# Fitting a minibinder to an acidic site on a DUF4259 protein

This site on a DUF4259 domain-containing protein from Moraxellaceae sets a few aromatic and aliphatic side chains among many aspartates and glutamates. A binder has to cover the nonpolar surface while leaving the nearby carboxylates either water or a polar partner.

Target sequence: MGAWGTGIFEDDTALDAMEEAMDSTVQDFLQQVLMTADDEEYLEYDRAHQIIIAGVILDYLLNGTVYEQNDETFAQWLDQQSRDSVDQFKPAVLAGLKVVLSDQSELNELWQENSMEYPNWRANVEGMIARLED

Starting binder, 66 residues: SMAARIKAAFRVAQRKYERNEHLEEAKRLLQQGVELAAPLSPPLTLRNKSLLRKVKRQIAENEAAQ

The two are predicted to dock like this:
């Protein structure tokens, strides 16, 4: 399916990344997303969504931010996660989120083709960055 | 529903891509998915467009390897 709205969870690939996180611990998921990382020159669609979900997790665990329309199962999983050493991932996740919004990001490129919806999608990710930079 | 059809065809194409098999059919399915999704909701095309790029690249790489 792809995206049916501009919300963080209104994309099938975002839901796939959320499910991947729930199959592990937050620590293991964050390590995997950030360590298997970078196509050094281009951020692929699936990877961008993994980074966005990492941002959702951090924004909840560090800031208490609840993203609307979260799966109740995901919220329960988040509440069970250890906060130990989670803050160490913040600089890398922030850097990744900024790449998600760059010209090196497939997800950003594809959303830009949707000029009516792009500002809303972009604002969601910018809001996440702003909260995590706080 | 049309959205469900687009999703099912995407998964078929995804499996073909993962196996590096029947890539021209995967390409056709993804192109059709883009065409069907665009008038419904342009964001529905994003996932198909992403995989379509990968499929086209793999076809070119396979041809170069002959």
């Amino acid at each position: 399916m792809g995206a049916w709205g501009t919300g963080i969870f209104e994309d099938d690939t975002a839901l796939d990344a959320m499910e991947e996180a729930m199959d592990s611990t937050v620590q293991d998921f964050l390590q995997q997303v950030l360590m298997t990382a970078d196509d050094e020159e281009y951020l692929e669609y699936d990877r961008a969504h993994q980074i966005i979900i990492a941002g959702v997790i951090l924004d909840y665990l560090l800031n208490g931010t609840v993203y609307e329309q979260n799966d109740e199962t995901f919220a329960q999983w988040l509440d069970q996660q250890s906060r130990d050493s989670v803050d160490q991932f913040k600089p890398a996740v922030l850097a990744g989120l900024k790449v998600v919004l760059s010209d090196q990001s497939e997800l950003n490129e594809l959303w830009q083709e949707n000029s009516m919806e792009y500002p809303n999608w972009r604002a969601n990710v910018e809001g996440m960055i702003a909260r995590l930079e706080d | 529903s049309m959205a469900a059809r687009i999703k099912a065809a995407f998964r078929v194409a995804q499996r073909k891509y993962e196996r590096n098999e029947h890539l021209e059919e995967a390409k056709r399915l993804l192109q059709q998915g883009v065409e069907l999704a665009a008038p419904l909701s342009p964001p529905l095309t994003l996932r198909n467009k992403s995989l379509l790029r990968k499929v086209k690249r793999q076809i070119a790489e396979n041809e170069a390897a002959q």

The starting binder meets the site mainly through its third helix and serves as the first running best. All structures here are computer models, and every effect on binding is predicted from them rather than measured.

## 1. Pro43Phe and Ser50Asn

In the third helix, binder Pro43 rests against target Ala3, Trp111 and Glu117 and shares a backbone hydrogen bond with that alanine. Binder Ser50 touches target Tyr45 and hydrogen-bonds to Glu106. Pro43Phe and Ser50Asn bring predicted binding down against the running best. No reliable pose emerges. Both replacements are larger, so crowding at either position is plausible.

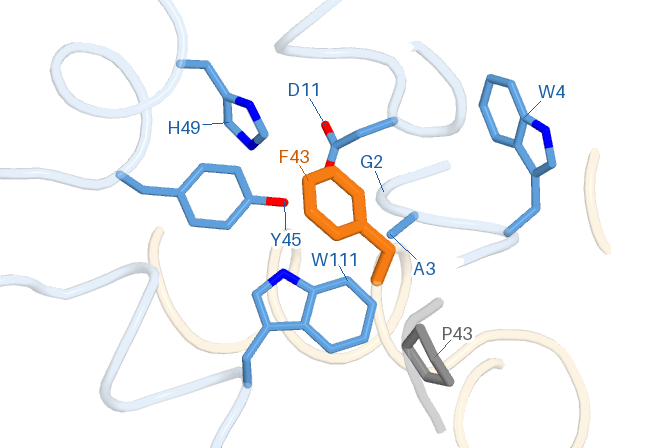
Pro43Phe laid onto the earlier pose near target Ala3, Trp4 and Trp111, with the old side chain gray, the new one orange and target residues blue. The close-ups each come from a single predicted structure, whose polar contacts are dashed; the text goes by what most predictions agree on, which may be fewer bonds.

## 2. Pro43Tyr and Arg53Asn

Pro43Tyr replaces the same proline, and Arg53Asn removes an arginine that pairs with target Glu106 and Glu109 and hydrogen-bonds to Tyr42. With these changes, the binder's modelled hold on the target loosens. Its placement is uncertain, but the ring may be too bulky, and asparagine has neither the charge nor the reach of arginine.

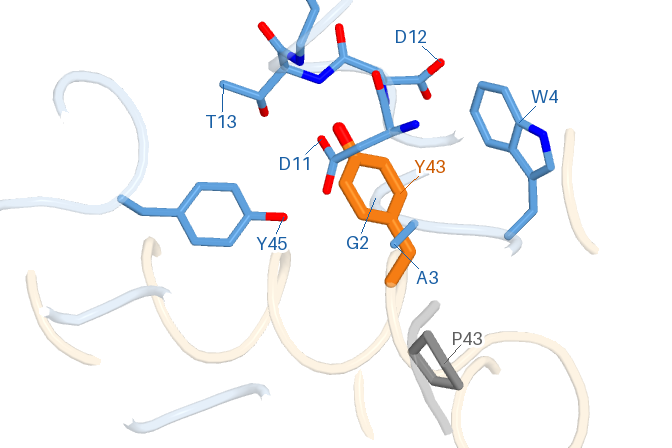
Pro43Tyr overlaid on the earlier pose, near target Ala3, Trp4 and Asp11.

## 3. Leu44Val and Leu46Val

Binder Leu44 touches target Met1 and Trp4, with a backbone hydrogen bond to Ala3, while binder Leu46 covers target Tyr45, Leu110 and Trp111. Modelling suggests that, upon Leu44Val and Leu46Val, the binder loses affinity. The new contacts cannot be read with confidence. Valine's shorter reach and weaker preference for helices could both contribute.

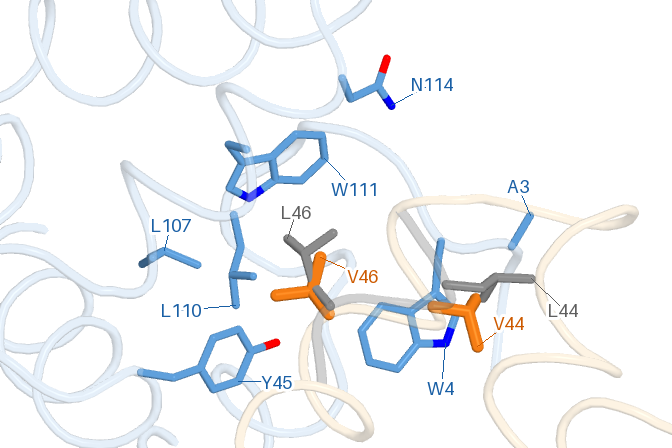
Leu44Val and Leu46Val with target Trp4, Tyr45, Leu110 and Trp111.

## 4. Leu44Phe and Arg47Gln

Binder Arg47 forms salt bridges with target Asp12 and Asp16, hydrogen-bonds to Thr13 and lies against Gly2 and Tyr45. Arg47Gln, together with Leu44Phe beside target Met1 and Trp4, leaves predicted binding flat, and neither change is kept.

The glutamine gives up both salt bridges but bonds to the side chain and backbone of target Thr13. The phenylalanine adds packing against target Ala3, and binder Lys7 against target Asp12. These gains may offset the lost charge.

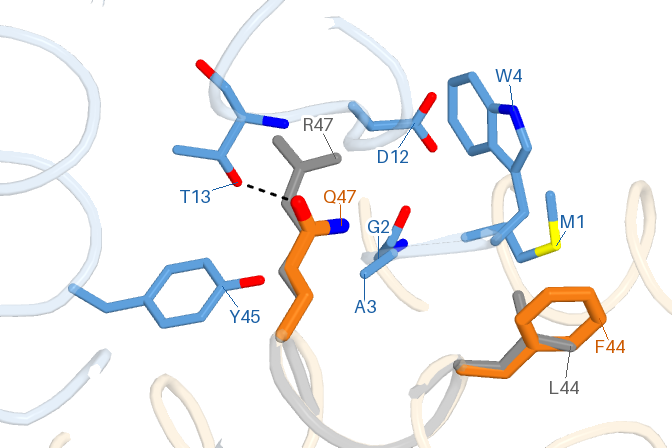
Leu44Phe and Arg47Gln among target Met1, Trp4, Thr13 and Tyr45.

## 5. Leu44Phe and Arg47His

The same leucine by target Trp4 and the same salt-bridging arginine are replaced. With Leu44Phe and Arg47His, the computed hold is about unchanged, and the start remains the running best. The histidine hydrogen-bonds to target Thr13 and Asp46, while the phenylalanine packs only against Met1. At least alongside this phenylalanine, hydrogen bonds seem able to stand in for the salt bridges.

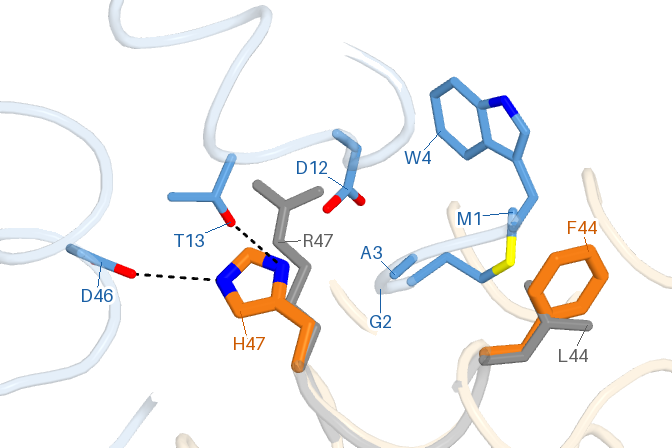
Leu44Phe and Arg47His with target Met1, Thr13 and Asp46.

## 6. Gln31Glu and Pro42Ile

Binder Gln31, in the second helix, has no lasting contact with the target, and binder Pro42, early in the third, only grazes target Asn114. Modelling suggests that, upon Gln31Glu and Pro42Ile, the binder gains a great deal of affinity. This design becomes the running best.

The isoleucine reaches target Ala3, Trp4, Trp111, Asn114 and Glu117. The pose shifts, moving binder Pro43 off target Ala3 and onto Gly5, Glu10 and Asp11, while binder Lys7 and Leu44 leave target Met1. Burial of nonpolar surface by the tryptophans is the likeliest explanation, since the new glutamate makes no stable contact, though neither change is tested alone.

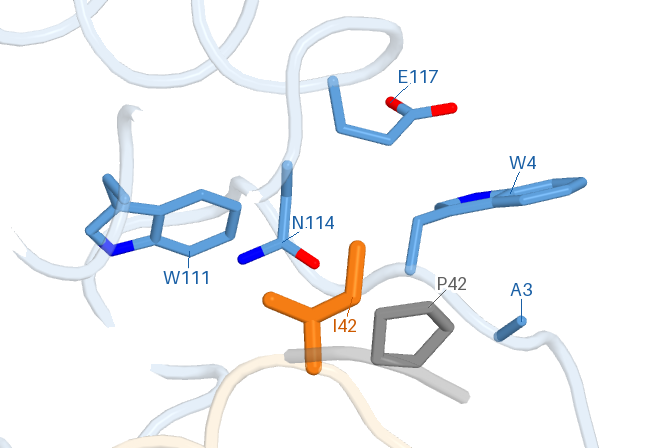
Pro42Ile with target Ala3, Trp4, Trp111, Asn114 and Glu117.

## 7. Ile42Val and Pro43Ile

Ile42Val trims the isoleucine beside the target's tryptophans, and Pro43Ile replaces the proline lying against target Gly5, Glu10, Asp11 and Trp111. Predicted binding is sharply down against the running best. The valine touches only target Trp111 and Asn114, the new isoleucine misses Gly5, and binder Leu46 loses target Tyr45. The fit here appears to depend on shape as well as hydrophobicity.

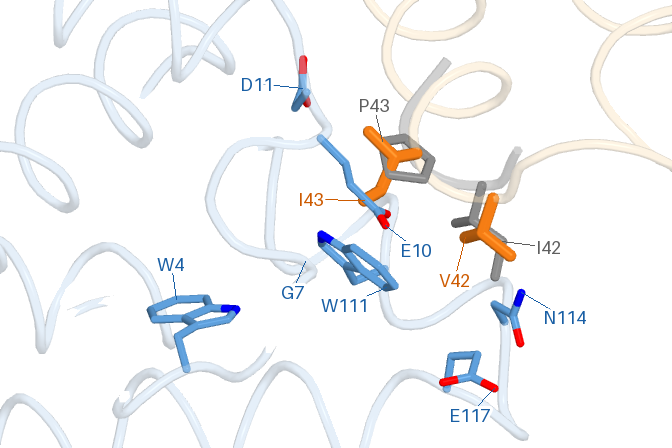
Ile42Val and Pro43Ile near target Glu10, Asp11, Trp111 and Asn114.

## 8. Leu40Met and Leu46Ile

Binder Leu40 sits in a loop and just brushes target Ala3, whereas binder Leu46 covers target Tyr45, Leu110 and Trp111. With Leu40Met and Leu46Ile, the predicted hold is essentially unchanged, and the pair is set aside. The isoleucine keeps all three partners, suggesting that this patch accepts another aliphatic side chain of equal size. The methionine merely skims target Met1.

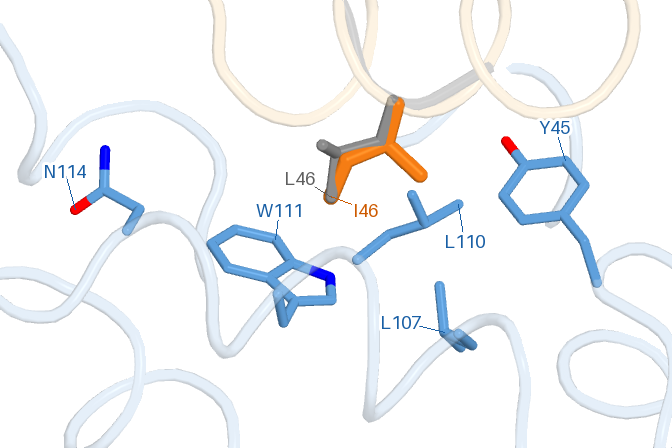
Leu46Ile beside target Tyr45, Leu110 and Trp111.

## 9. Leu40Tyr and Arg53Glu

Leu40Tyr puts a ring on the loop near target Ala3, and Arg53Glu reverses the charge paired with target Glu106 and Glu109. Modelling suggests that the binder loses much of its affinity. There is no dependable pose to inspect. Repulsion between the new glutamate and the target's carboxylates is a natural inference, although the tyrosine may add to the cost.

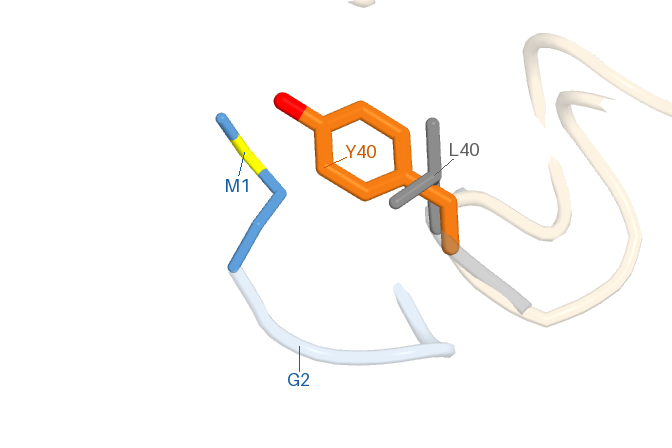
Leu40Tyr placed on the earlier pose, near target Met1 and Gly2.

## 10. Lys7Arg and Lys49Phe

Binder Lys7, in the first helix, forms a salt bridge with target Asp12. Binder Lys49 lies along target Leu110 and pairs with Glu113. Lys7Arg and Lys49Phe send predicted binding far below the running best, and the complex has no trustworthy geometry. Arginine preserves the charge, so suspicion falls more on phenylalanine, which cannot pair with a carboxylate, but the effects are not separated.

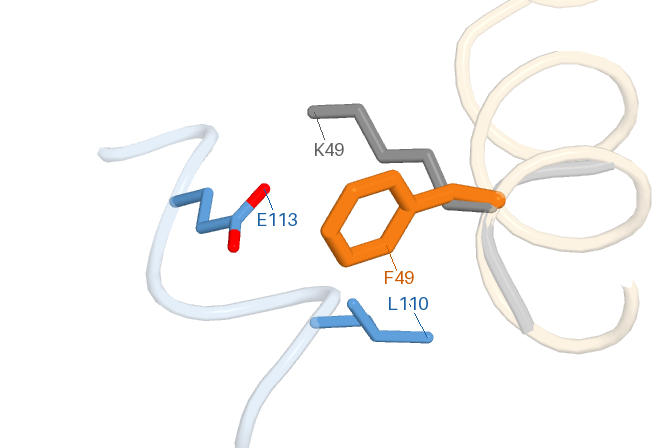
Lys49Phe superimposed on the earlier pose beside target Leu110 and Glu113.

## 11. Gln32Ile and Leu40Val

Binder Gln32, in the second helix, makes no persistent contact, and binder Leu40 hardly reaches target Ala3. With Gln32Ile and Leu40Val, the modelled hold stays about the same, so the running best stands. The new isoleucine finds no partner and the valine only grazes target Trp4. Binder Ile42 loses target Ala3, apparently a dispensable contact.

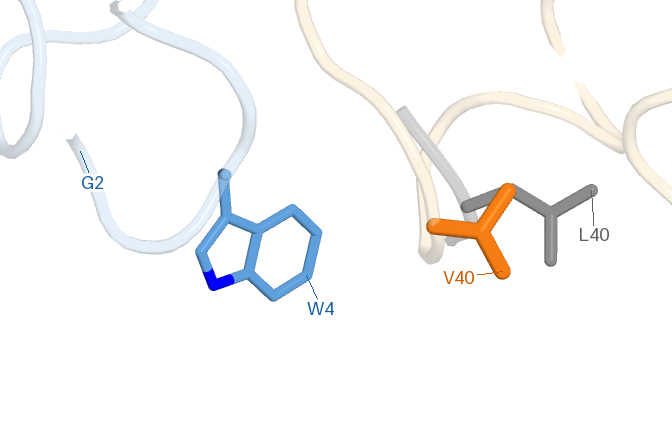
Leu40Val near target Gly2 and Trp4.

## 12. Leu40Met and Ser50Met

Leu40Met returns to the loop by target Ala3, and Ser50Met replaces the serine that touches target Tyr45 and bonds to Glu106. Modelling suggests a large loss of affinity, with no settled pose. Because Leu40Met is tolerated in design 8, Ser50Met is the likelier cause. It removes a hydroxyl and puts a long side chain where space may be tight.

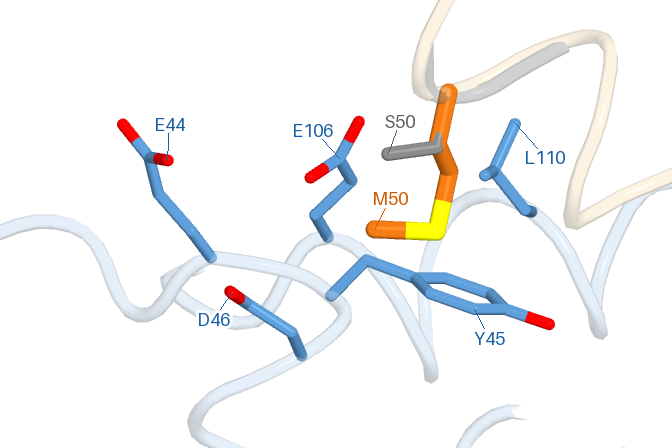
Ser50Met laid onto the earlier pose among target Tyr45, Glu106 and Leu110.

## 13. Pro43Asp and Arg53Asn

Binder Pro43 lies against target Gly5, Glu10, Asp11 and Trp111, and binder Arg53 engages target Tyr42, Glu106 and Glu109. Pro43Asp and Arg53Asn take predicted binding steeply down from the running best.

The aspartate sits close to the like charges of target Glu10 and Asp11, while the asparagine scarcely reaches Glu106 and Leu110. The design probably pays both for added repulsion and for lost salt bridges.

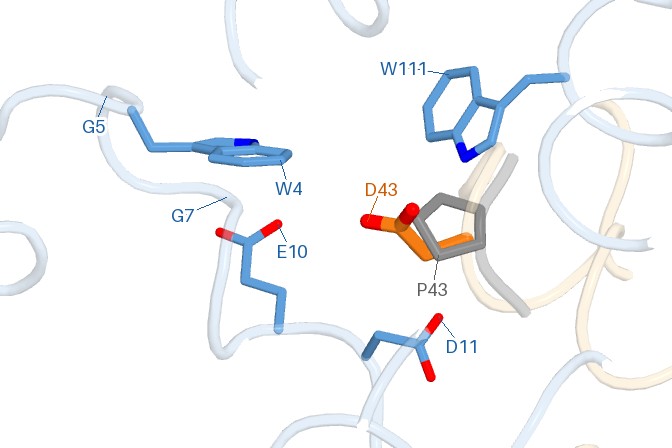
Pro43Asp with target Glu10, Asp11 and Trp111.

## 14. Leu40Ile and Pro43Thr

Leu40Ile alters the loop near target Ala3, and Pro43Thr replaces the proline beside target Glu10 and Asp11. The expected hold is about unchanged, and the design is not carried forward.

The threonine stays against target Glu10, Asp11 and Trp111 and hydrogen-bonds to the Glu10 backbone. Binder Ile40 has no regular partner, and binder Lys54 gains a salt bridge to target Glu106. A small, uncharged side chain seems to substitute adequately for this proline.

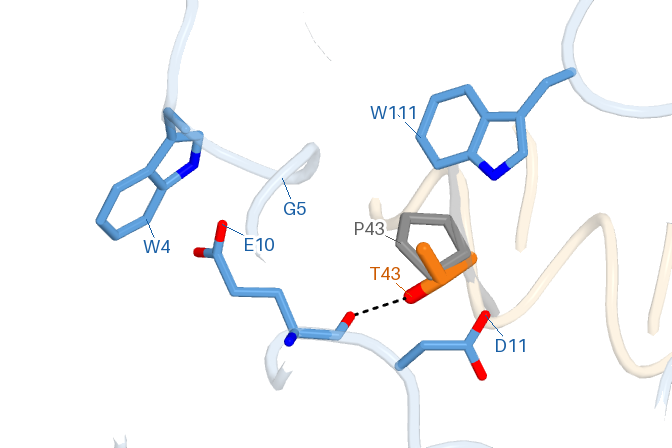
Pro43Thr with target Gly5, Glu10, Asp11 and Trp111.

## 15. Lys49Arg and Ser50Val

Binder Lys49 contacts target Leu110 and Glu113, and binder Ser50 contacts target Tyr45 and Glu106. Modelling suggests that, upon Lys49Arg and Ser50Val, affinity falls heavily. The binder cannot be placed reliably. Valine adds a branch and lacks serine's hydrogen-bonding hydroxyl, which may matter more than exchanging one positive side chain for another.

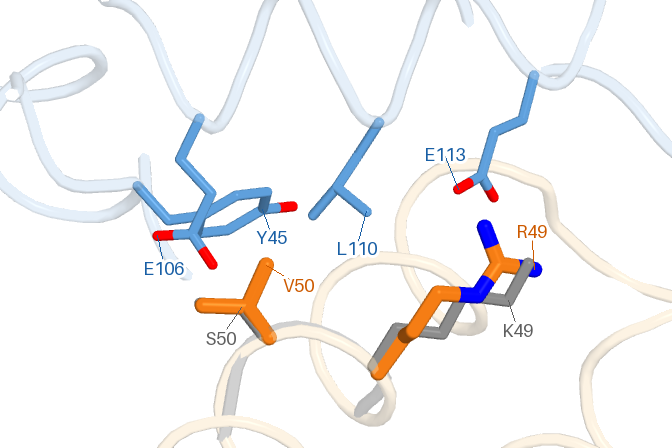
Lys49Arg and Ser50Val on the earlier pose, with target Tyr45, Glu106, Leu110 and Glu113.

## 16. Ile42Phe and Arg47Ala

Ile42Phe enlarges the side chain by target Trp4 and Trp111, and Arg47Ala truncates the one serving target Asp12, Thr13, Asp16 and Tyr45. With this pair, the predicted hold loosens.

The pose shifts, drawing binder Pro43 from target Glu10 and Asp11 toward Ala3 and Trp4. The phenylalanine meets target Trp111, Glu113 and Asn114, and the alanine touches only Met1. Unlike glutamine or histidine, alanine offers no substitute hydrogen bonds, which may explain part of the loss.

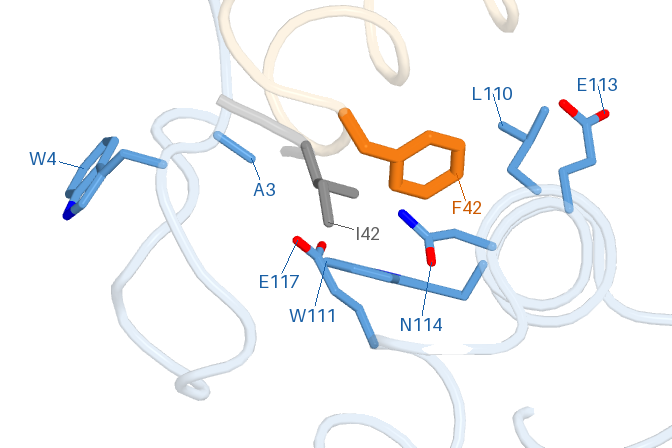
Ile42Phe near target Trp4, Trp111, Glu113 and Asn114.

## 17. Leu40Ile and Asn48Thr

Binder Leu40 makes only glancing contact with target Ala3, and binder Asn48, in the third helix, has no consistent partner. Modelling suggests that, upon Leu40Ile and Asn48Thr, the binder gains affinity. This design becomes the running best.

Neither new side chain steadily touches the target. Elsewhere, binder Arg47 gains a backbone hydrogen bond with target Tyr45 but loses its salt bridge to Asp12, binder Arg57 pairs with target Glu44, and binder Ile42 leaves target Ala3. These exchanges do not clearly explain the gain, which may be indirect.

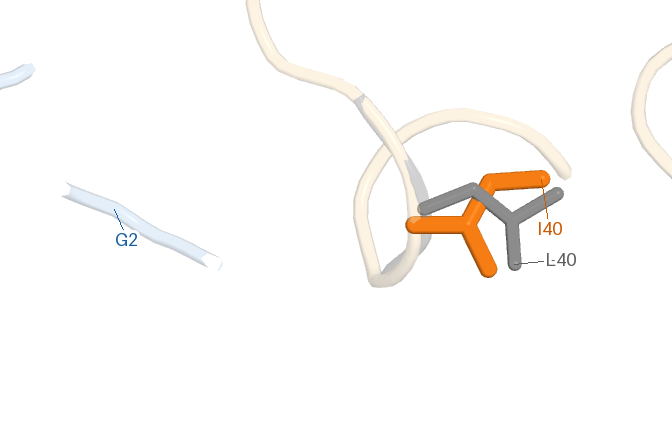
Leu40Ile near target Gly2.

## 18. Arg47Lys and Ser50Ala

Binder Arg47 now bonds to target Thr13, Asp16 and Tyr45, while binder Ser50 still bonds to target Glu106. Arg47Lys and Ser50Ala put predicted binding far below the running best. Both new residues touch target Tyr45, but their polar bonds are gone, and binder Leu46 loses that tyrosine. Positive charge and small size apparently do not suffice without the hydrogen bonds.

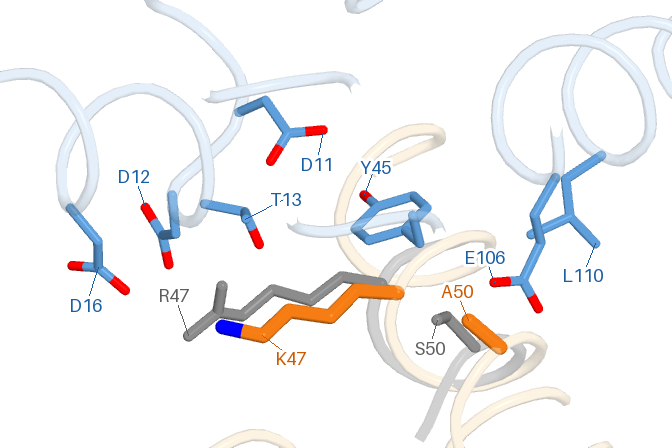
Arg47Lys and Ser50Ala with target Thr13, Asp16, Tyr45 and Glu106.

## 19. Ile42Thr and Lys54Phe

Binder Ile42 rests on target Trp111 and Glu117, and binder Lys54 lies just within reach of target Glu44 and Asp46. With Ile42Thr and Lys54Phe, the computed hold loosens greatly, and no convincing pose is found. Threonine offers the tryptophan less nonpolar surface, and phenylalanine removes a positive charge near two acids. Either could be responsible.

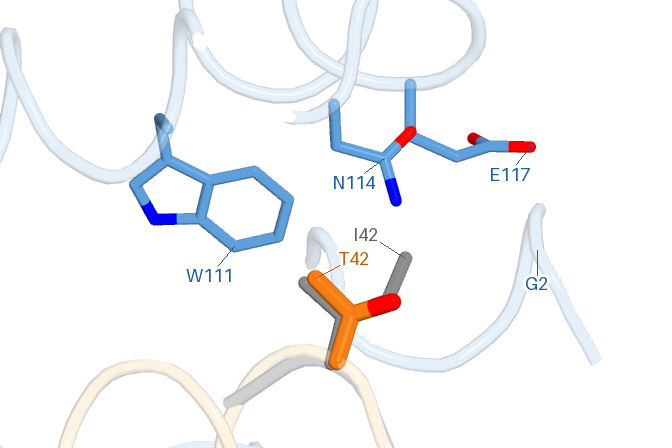
Ile42Thr overlaid on the earlier pose near target Trp111, Asn114 and Glu117.

## What this target wants from a binder

The best design overall is design 17, which carries Gln31Glu, Leu40Ile, Pro42Ile and Asn48Thr. It is predicted to bind far better than the start, through a confidently modelled interface.

Final sequence: SMAARIKAAFRVAQRKYERNEHLEEAKRLLEQGVELAAPISIPLTLRTKSLLRKVKRQIAENEAAQ

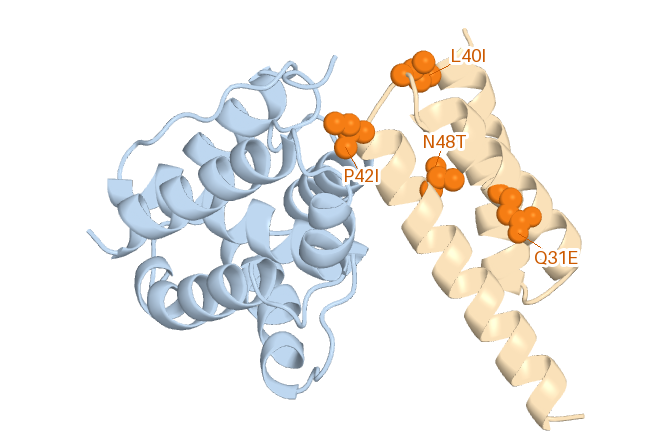
The final complex, with the target pale blue, the binder pale orange and side chains that differ from the start as orange spheres.

The predictions favor a third helix with closely fitted nonpolar residues: isoleucine at binder position 42 against target Trp111, and leucine or isoleucine at position 46 over target Tyr45, Leu110 and Trp111. Binder position 43 suits compact, uncharged proline or threonine, and position 50 suits serine, which fits against target Tyr45 while bonding to Glu106.

Around this core, they favor positive side chains: binder Lys7, Arg47, Lys49, Arg53 and Arg57 pair respectively with target Asp12, Asp16, Glu113, the Glu106 and Glu109 pair, and Glu44. Every tolerated residue at binder position 47 also hydrogen-bonds to target Thr13. The binder's loop position 40 accepts several aliphatic side chains.

Since changes come in pairs, individual costs remain inferences. The predictions nonetheless argue against bulk at binder positions 43 and 50, acids at 43 and 53, shorter side chains at 42 and 46, and aromatic rings in place of the lysines near the target's carboxylates.